Designing a minibinder against a deazaflavin-dependent oxidoreductase

The target was a nitroreductase family deazaflavin-dependent oxidoreductase from the Terrabacteria group.

Target sequence: MSEQQDFNQTVIEEFRANGGRVGGRLDGVDLVLVTHTGARTGRALTTPLGHVVDGDDLVVVAANRGSATHPSWYHNMVANPDVTVEVGSATYQAKAIVATGDERARLWDRIAALKPFLLDFQDKAGPREIPLVVLRRA

Starting minibinder, 68 residues: MTDMELFIAFLVKAFARSNPEFGRRLAEKAKKSSEKRLEKLEMAKIEYLWAGDWEGFYKFVDNFIENN

In silico complex, binder last:
Amino acid sequence: MSEQQDFNQTVIEEFRANGGRVGGRLDGVDLVLVTHTGARTGRALTTPLGHVVDGDDLVVVAANRGSATHPSWYHNMVANPDVTVEVGSATYQAKAIVATGDERARLWDRIAALKPFLLDFQDKAGPREIPLVVLRRA
Amino acid sequence: MTDMELFIAFLVKAFARSNPEFGRRLAEKAKKSSEKRLEKLEMAKIEYLWAGDWEGFYKFVDNFIENN
């Protein structure tokens, strides 16, 4: 098992043990755990992600720190939109829905205002429009 | 403990699980680091965790340990 996998597992364990908080009070407010299916392997993967709340939905951002390519978890969620969400102490099943059109524009404006570093990531990503993925309760 | 001390303790714990020497080196480097360097490490954590890019964050921490 690689050291990156061990670190991810430590984050997950801290999240679950502390009501969704990891490494201090600031970090726990923003994290969600999303269990998704590997597009190539068919195996379940759990990824801690930053998120924002939009009504009853959570929104995760496929920024990939401004890379020219989408992150692996984005491809997995497009291939299989059935995901498990853990936020705070809650666990539920959800559908991953890529926001488009006016909804994407509205979400981006709100999310980038809350997380200004995402503007830098969009600049770095060049022509790749950063996807916003809505996690809606199934 | 301060929020920064709690953050560093978390990172040491996380990295030491499979590599105790890496965790020890992080702890030693963090003790010698300026507040500005520690703030950069905390900001990087936020950006990488928020993006779900754990490989990138591991590489950032490795570089933090090896450099000033």

Every structure and every effect on binding described here came from a computational prediction, with nothing measured in a laboratory.

The first step combined K13R and E47L. The binder's Lys13 had formed a salt bridge with target Glu14, while its Glu47 paired with target Arg65 and rested against target Phe121. Introducing these changes decreased the predicted affinity, and the variant had no reliable bound position. Either change could have been responsible, and neither was kept.

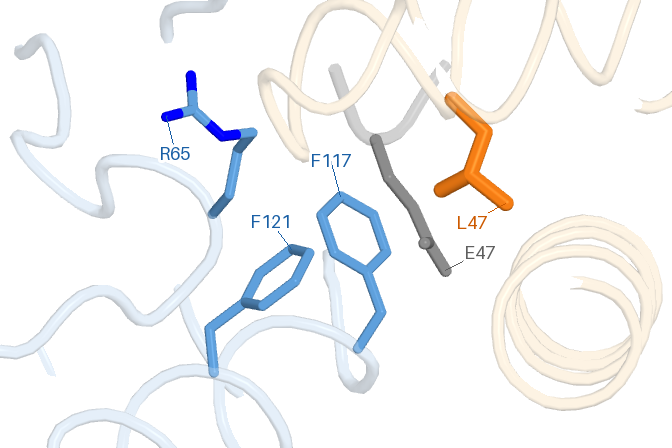
E47L with target Arg65, Phe117 and Phe121, showing the old side chain in gray, the new one in orange and target residues in blue. Dashes in these pictures mark polar contacts in a single prediction; only those that persist from model to model count as bonds in the text.

Step two, Y48E, replaced a binder tyrosine that lay against target Arg65 and hydrogen-bonded to it. The prediction classed this mutant as affinity-reducing and left its placement uncertain. Glutamate might seem a natural partner for arginine, but its charge apparently could not replace what the aromatic side chain provided.

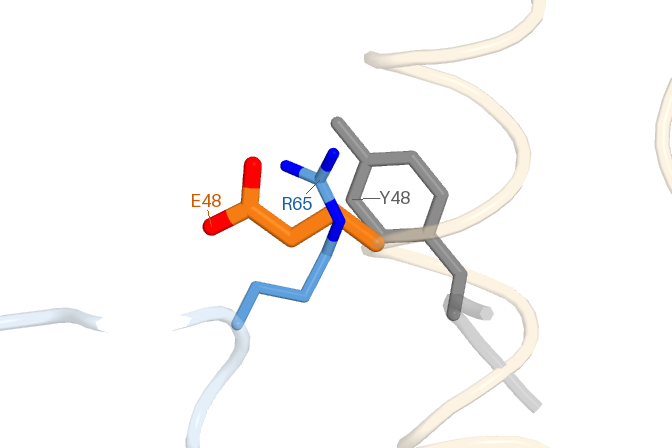
Y48E laid onto the earlier design's pose, beside target Arg65.

Step three paired Y48E with A14E, changing a binder alanine that sat against target Phe7 and Thr10. Predicted affinity decreased relative to the best design so far, and no convincing complex emerged. A charged group probably fits poorly against that phenylalanine, though Y48E alone could explain the loss.

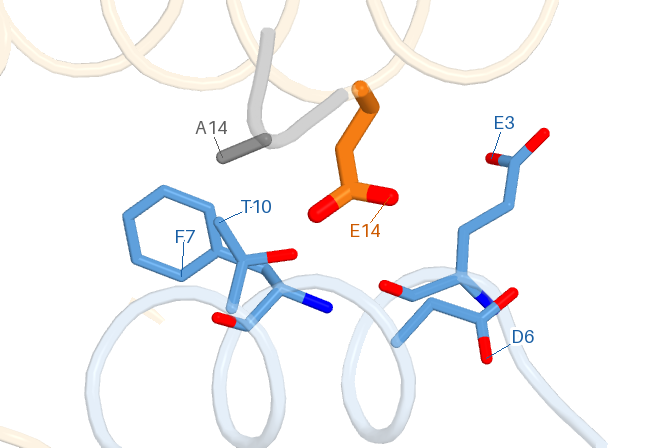
A14E overlaid on the earlier pose, with target Glu3, Asp6, Phe7 and Thr10.

Next came L11I and Y48D, at binder positions touching target Phe7 and Arg65, respectively. With these changes, the binder was predicted to bind less tightly, and its contacts could not be assigned. Both new residues favor helices less than leucine does, but their effects were not separated.

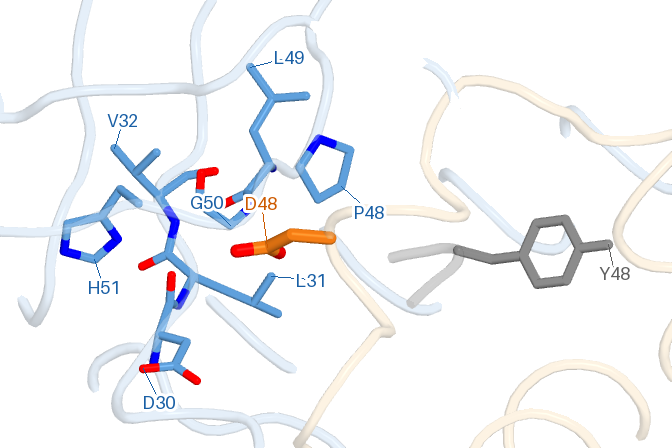
Y48D overlaid on the earlier pose, near target Asp30, Leu31, Pro48 and Gly50.

Step five was W50K. The binder's Trp50 had made a backbone hydrogen bond with target Gly50 and nestled among target His51, Val52, Val61, Lys115, Phe117 and Leu118. With lysine there, the modelled hold on the target was about unchanged. The lysine touched target Val29 and Phe117. Binder Tyr48 let go of target Arg65, while binder Asp53 and Ala51 picked up contacts with target Arg65 and Phe121, respectively. These may have offset the missing ring. The starting design stayed in place.

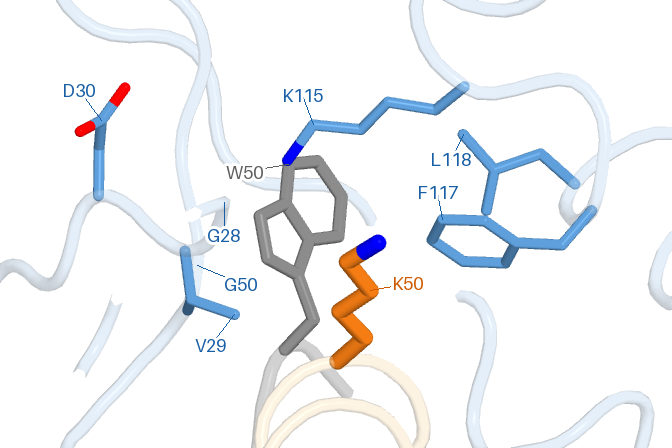
W50K with target Val29, Gly50, Lys115, Phe117 and Leu118.

Step six combined W50K with W54M. The binder's Trp54 had touched target Phe7, Val11 and Pro48 and hydrogen-bonded to target Asn8. Under this pair, computed affinity moved downward, with no dependable binding arrangement. Since W50K alone was tolerated, losing the ring at position 54, or both rings together, was the likely cause.

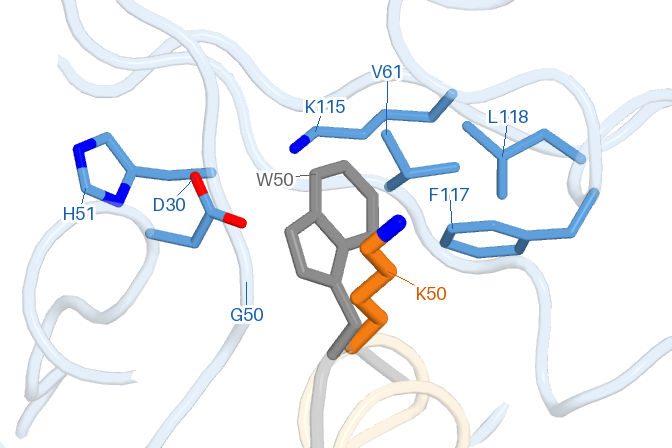
W50K placed on the earlier pose, among target Gly50, His51, Val61 and Phe117.

Step seven, F57I, altered a binder phenylalanine that leaned on target Phe7. Introducing isoleucine decreased the predicted affinity and left the complex poorly defined. Both residues are hydrophobic, so shape probably mattered, either for meeting the target's ring or for supporting the binder's own helices.

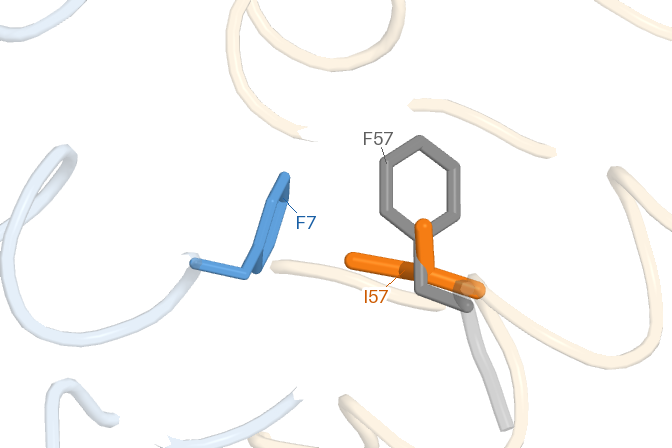
F57I beside target Phe7.

Step eight made R17K and Y58L. The binder's Arg17 had touched target Thr10 and formed a salt bridge with target Glu13, and its Tyr58 lay against target Glu3 and Gln4. The mutant was predicted to be roughly affinity-neutral and was not kept. The new lysine had no stable partner, but the leucine reached target Phe7 and binder Asp53 met target Arg65. The salt bridge was perhaps dispensable, or the new packing made up for it.

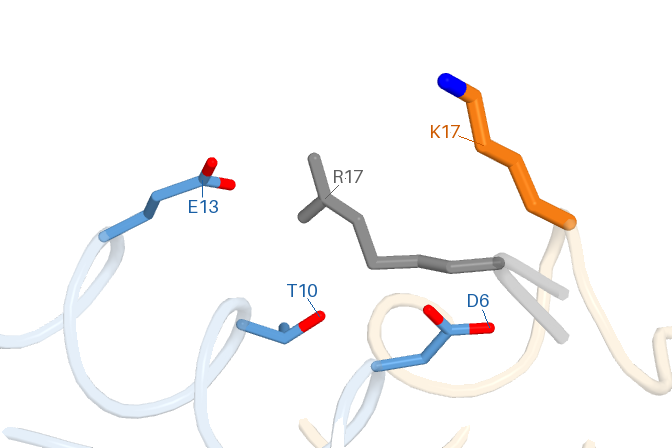
R17K with target Asp6, Thr10 and Glu13.

Step nine joined F10K to Y48E. The binder's Phe10 had covered a target patch formed by Phe7, Thr10, Val11, Glu14, Val22 and Gly23. This variant's predicted affinity fell below that of the best design so far, with no trustworthy pose. Lysine plausibly suits that largely nonpolar patch poorly, but Y48E was already unfavorable alone.

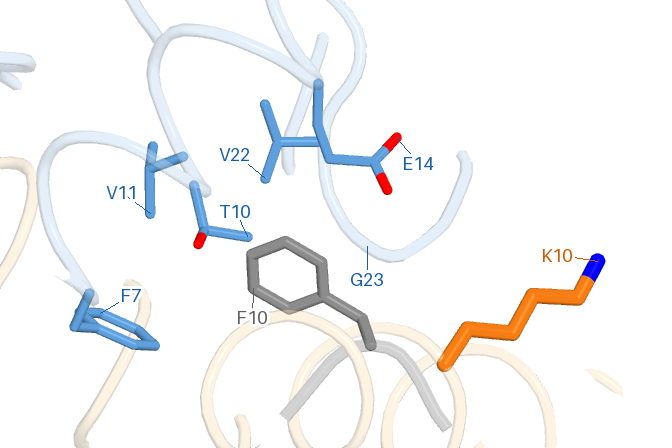
F10K overlaid on the earlier pose, with target Phe7, Val11, Glu14 and Val22.

Step ten combined W50K and F57D, replacing the binder rings that met target Phe117 and Phe7, respectively. In the prediction, the binder appeared to bind less tightly and could not be placed reliably. Suspicion fell on F57D, since W50K alone had been neutral and even isoleucine had been unfavorable at position 57.

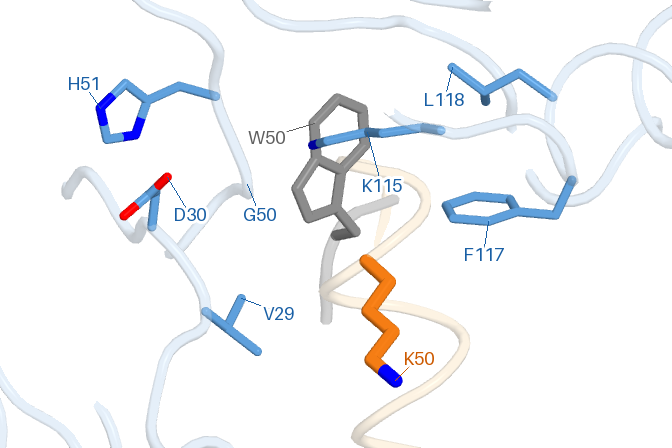
W50K near target Val29, Asp30, His51 and Phe117.

Step eleven, Y58F, removed the hydroxyl from the binder tyrosine beside target Glu3 and Gln4. The predicted hold on the target stayed about the same. The phenylalanine still touched target Glu3, suggesting that the hydroxyl contributed little. The change was not carried forward.

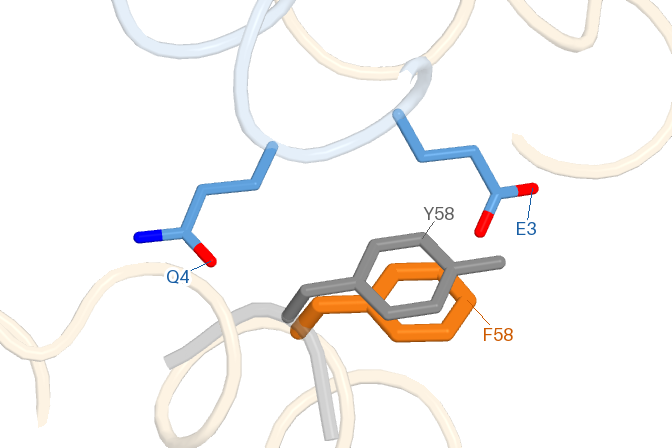
Y58F with target Glu3 and Gln4.

Step twelve made N19V and F57Y. The binder's loop residue Asn19 had hydrogen-bonded to target Glu3, and its Phe57 contacted target Phe7. Under these changes, expected affinity moved downward, and the binding geometry was unresolved. Valine cannot make a side-chain hydrogen bond, and tyrosine adds a polar group to a nonpolar contact, so either could have hurt.

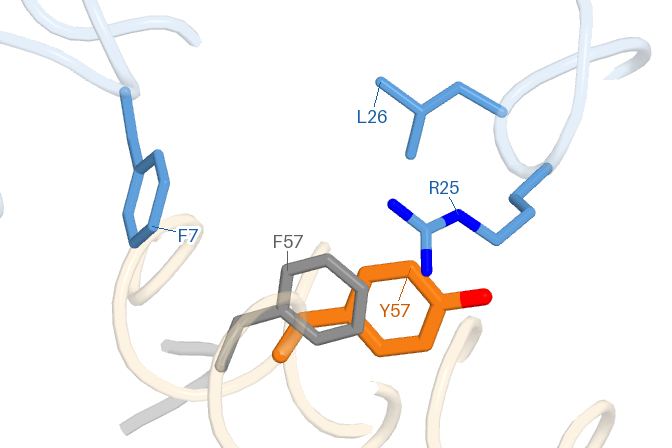
F57Y with target Phe7, Arg25 and Leu26.

Step thirteen, W50S and Y58S, replaced the binder's tryptophan near target Phe117 and its tyrosine near target Glu3 and Gln4. Introducing the serines decreased the computed affinity and gave no clear docking position. Each site had tolerated another substitution, but serine offers little packing surface and may also have weakened the helices.

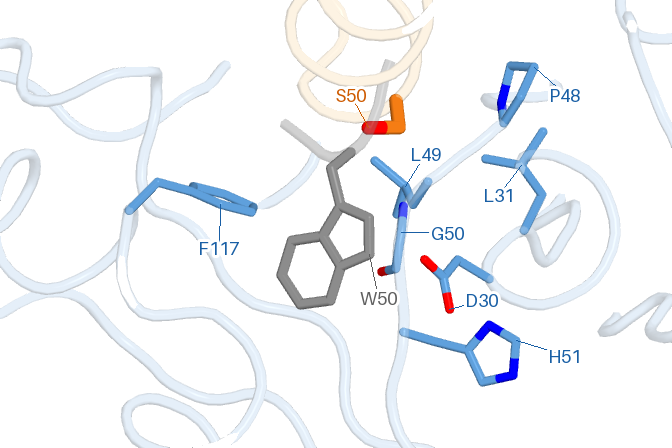
W50S placed on the earlier pose, near target Leu31, Gly50, His51 and Phe117.

Step fourteen combined Y48G and L49Y. The binder's Tyr48 had engaged target Arg65, while its Leu49 only grazed target residues including Phe7, Leu31 and Pro48. The prediction classed the pair as affinity-reducing, without a settled interface. Glycine may have loosened the helix, or the larger tyrosine may have crowded its surroundings.

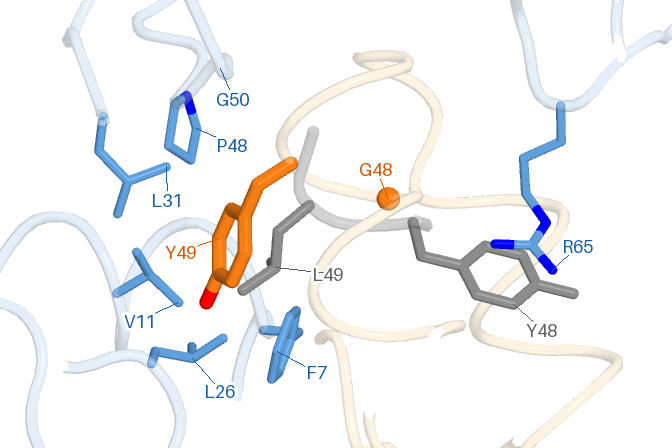
L49Y and Y48G with target Phe7, Leu31, Pro48 and Arg65.

Step fifteen made K45Q and W50P. The binder's Lys45 had no lasting target contact, whereas its Trp50 bonded through the backbone to target Gly50. Predicted affinity decreased relative to the best design so far, still the starting sequence, and no credible pose remained. Proline was the likelier cause, because it disrupts helices and lacks a backbone amide hydrogen.

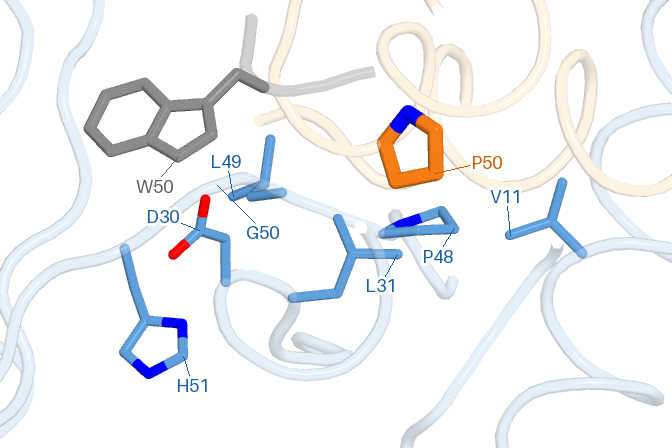
W50P overlaid on the earlier pose, with target Leu31, Pro48, Gly50 and His51.

Step sixteen tried E47L alone, removing the binder glutamate that paired with target Arg65 and touched target Phe121. With this change, the binder was predicted to bind far more tightly, and it became the best design so far. The contacts did not readily explain the gain, as the leucine had no consistent target partner. Binder Lys13, Arg17 and Ser18 gained packing against target Thr10, Gln9 and Glu3, respectively, while binder Ser18, Asn19 and Tyr48 lost hydrogen bonds. Removing a charge near the target's phenylalanines may have helped. The comparison also pointed to K13R as the liability in step one.

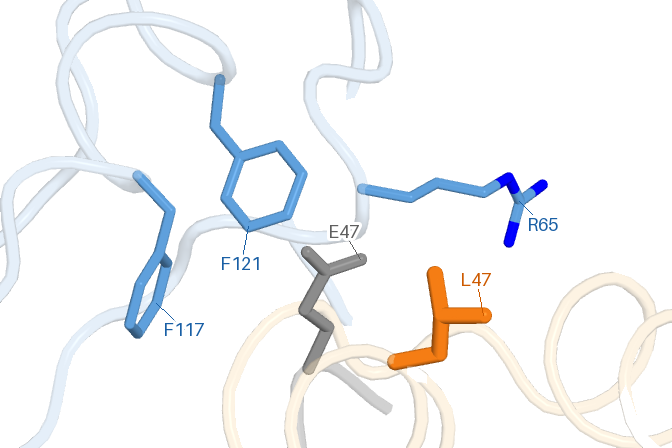
E47L with target Arg65, Phe117 and Phe121.

Step seventeen added E42R and W54Y to that design. The binder's Glu42 had no regular contact with the target, and its Trp54 now lay against target Glu3, Gln4 and Phe7. The modelled hold on the target tightened, and both changes were kept. The tyrosine retained the same neighbors, while the arginine rested on target Leu26 and hydrogen-bonded to its backbone. Binder Ile46 and Leu49 gained contact with target Val29, although binder Tyr48 and Leu49 lost hydrogen bonds to target Asn8 and Gly50, respectively. Arginine's long reach may have anchored this target loop, but neither change was tested alone.

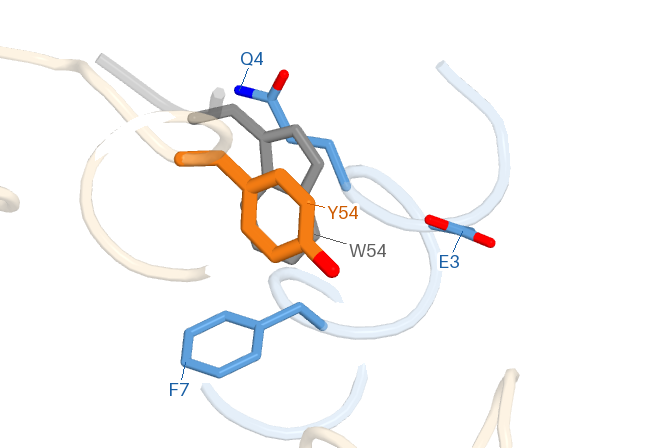
W54Y with target Glu3, Gln4 and Phe7.

Step eighteen made K45L and Y54H. By now the binder's Lys45 formed a salt bridge with target Asp27, and its Tyr54 touched target Glu3, Gln4 and Phe7. Under this pair, predicted affinity moved downward, so neither was retained. The histidine kept those neighbors, while the leucine met target Phe7 and the salt bridge disappeared. The lost charge pair or the smaller, more polar ring could account for the decline.

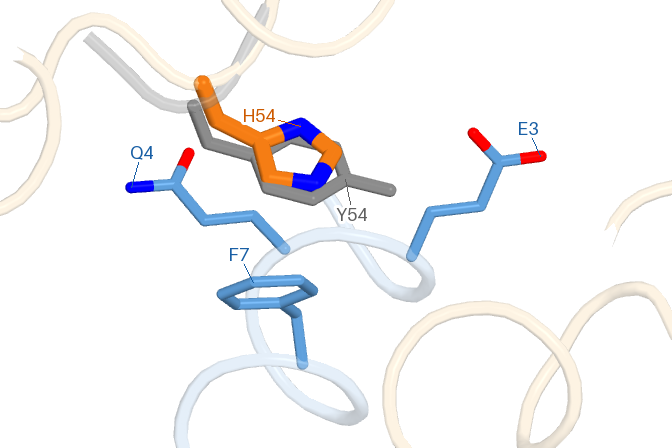
Y54H with target Glu3, Gln4 and Phe7.

Step nineteen combined W50V and G52Y. The binder's Trp50 had sat among target Gly50, His51, Val61, Lys115 and Phe117, and its loop residue Gly52 just brushed target Arg65. Introducing the pair greatly decreased the predicted affinity. The binder shifted, with the valine touching target Val29 and Phe117 and the tyrosine making only glancing contacts. Binder Arg17 also lost its hydrogen bond to target Thr10. Valine may have underfilled the site, or the loop may have needed glycine's flexibility.

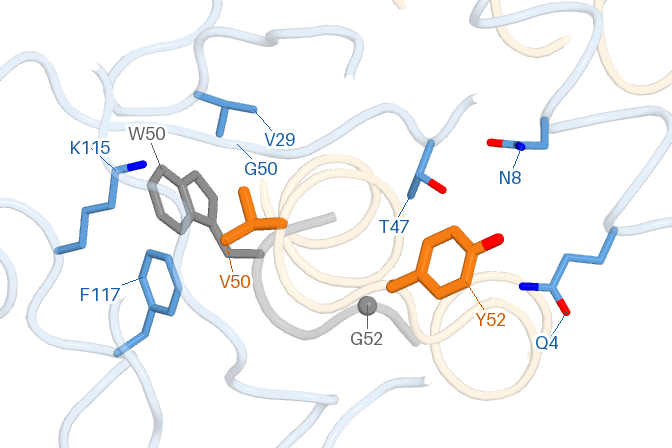
W50V and G52Y with target Gln4, Val29, Thr47, Gly50 and Phe117.

The best design overall came from step seventeen and carried E42R, E47L and W54Y. It ranked far above the start in predicted binding, and its interface was modelled with confidence.

Final sequence: MTDMELFIAFLVKAFARSNPEFGRRLAEKAKKSSEKRLEKLRMAKILYLWAGDYEGFYKFVDNFIENN

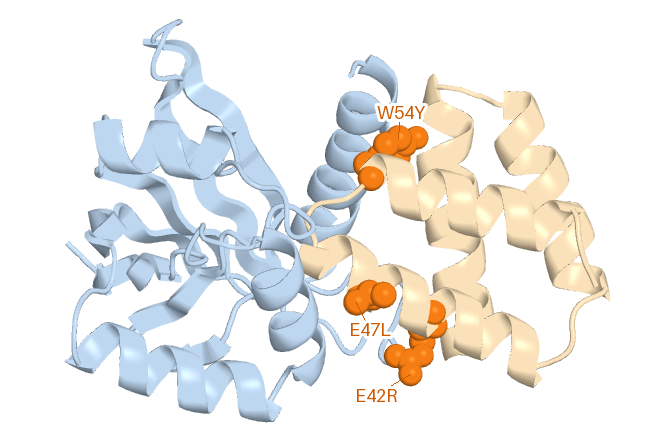
The whole final complex, with the target in pale blue, the binder in pale orange and the side chains changed by E42R, E47L and W54Y as orange spheres.

The predictions favor a binder that covers the target's helix around Phe7 and Thr10 with mostly nonpolar side chains, here the binder's Phe10, Ala14, Phe15, Tyr54 and Phe57. Positive residues border that patch and the nearby loop: binder Lys13, Arg17 and Lys45 pair with target Glu14, Glu13 and Asp27, respectively, and binder Arg42 reaches the backbone of target Leu26. Toward target Phe117 and Phe121, the clearest preference is for leucine over glutamate at binder position 47, which touches both rings in the final complex. Binder Trp50 fills the adjoining site, although lysine was tolerated there in the starting design, and binder position 58 accepted other hydrophobic residues.

On the binder, the predictions argue against arginine at 13, glutamate at 48 and isoleucine at 57. Less certainly, because those changes came in pairs, they also disfavor small residues or proline at 50, methionine or histidine at 54, and new charges against target Phe7.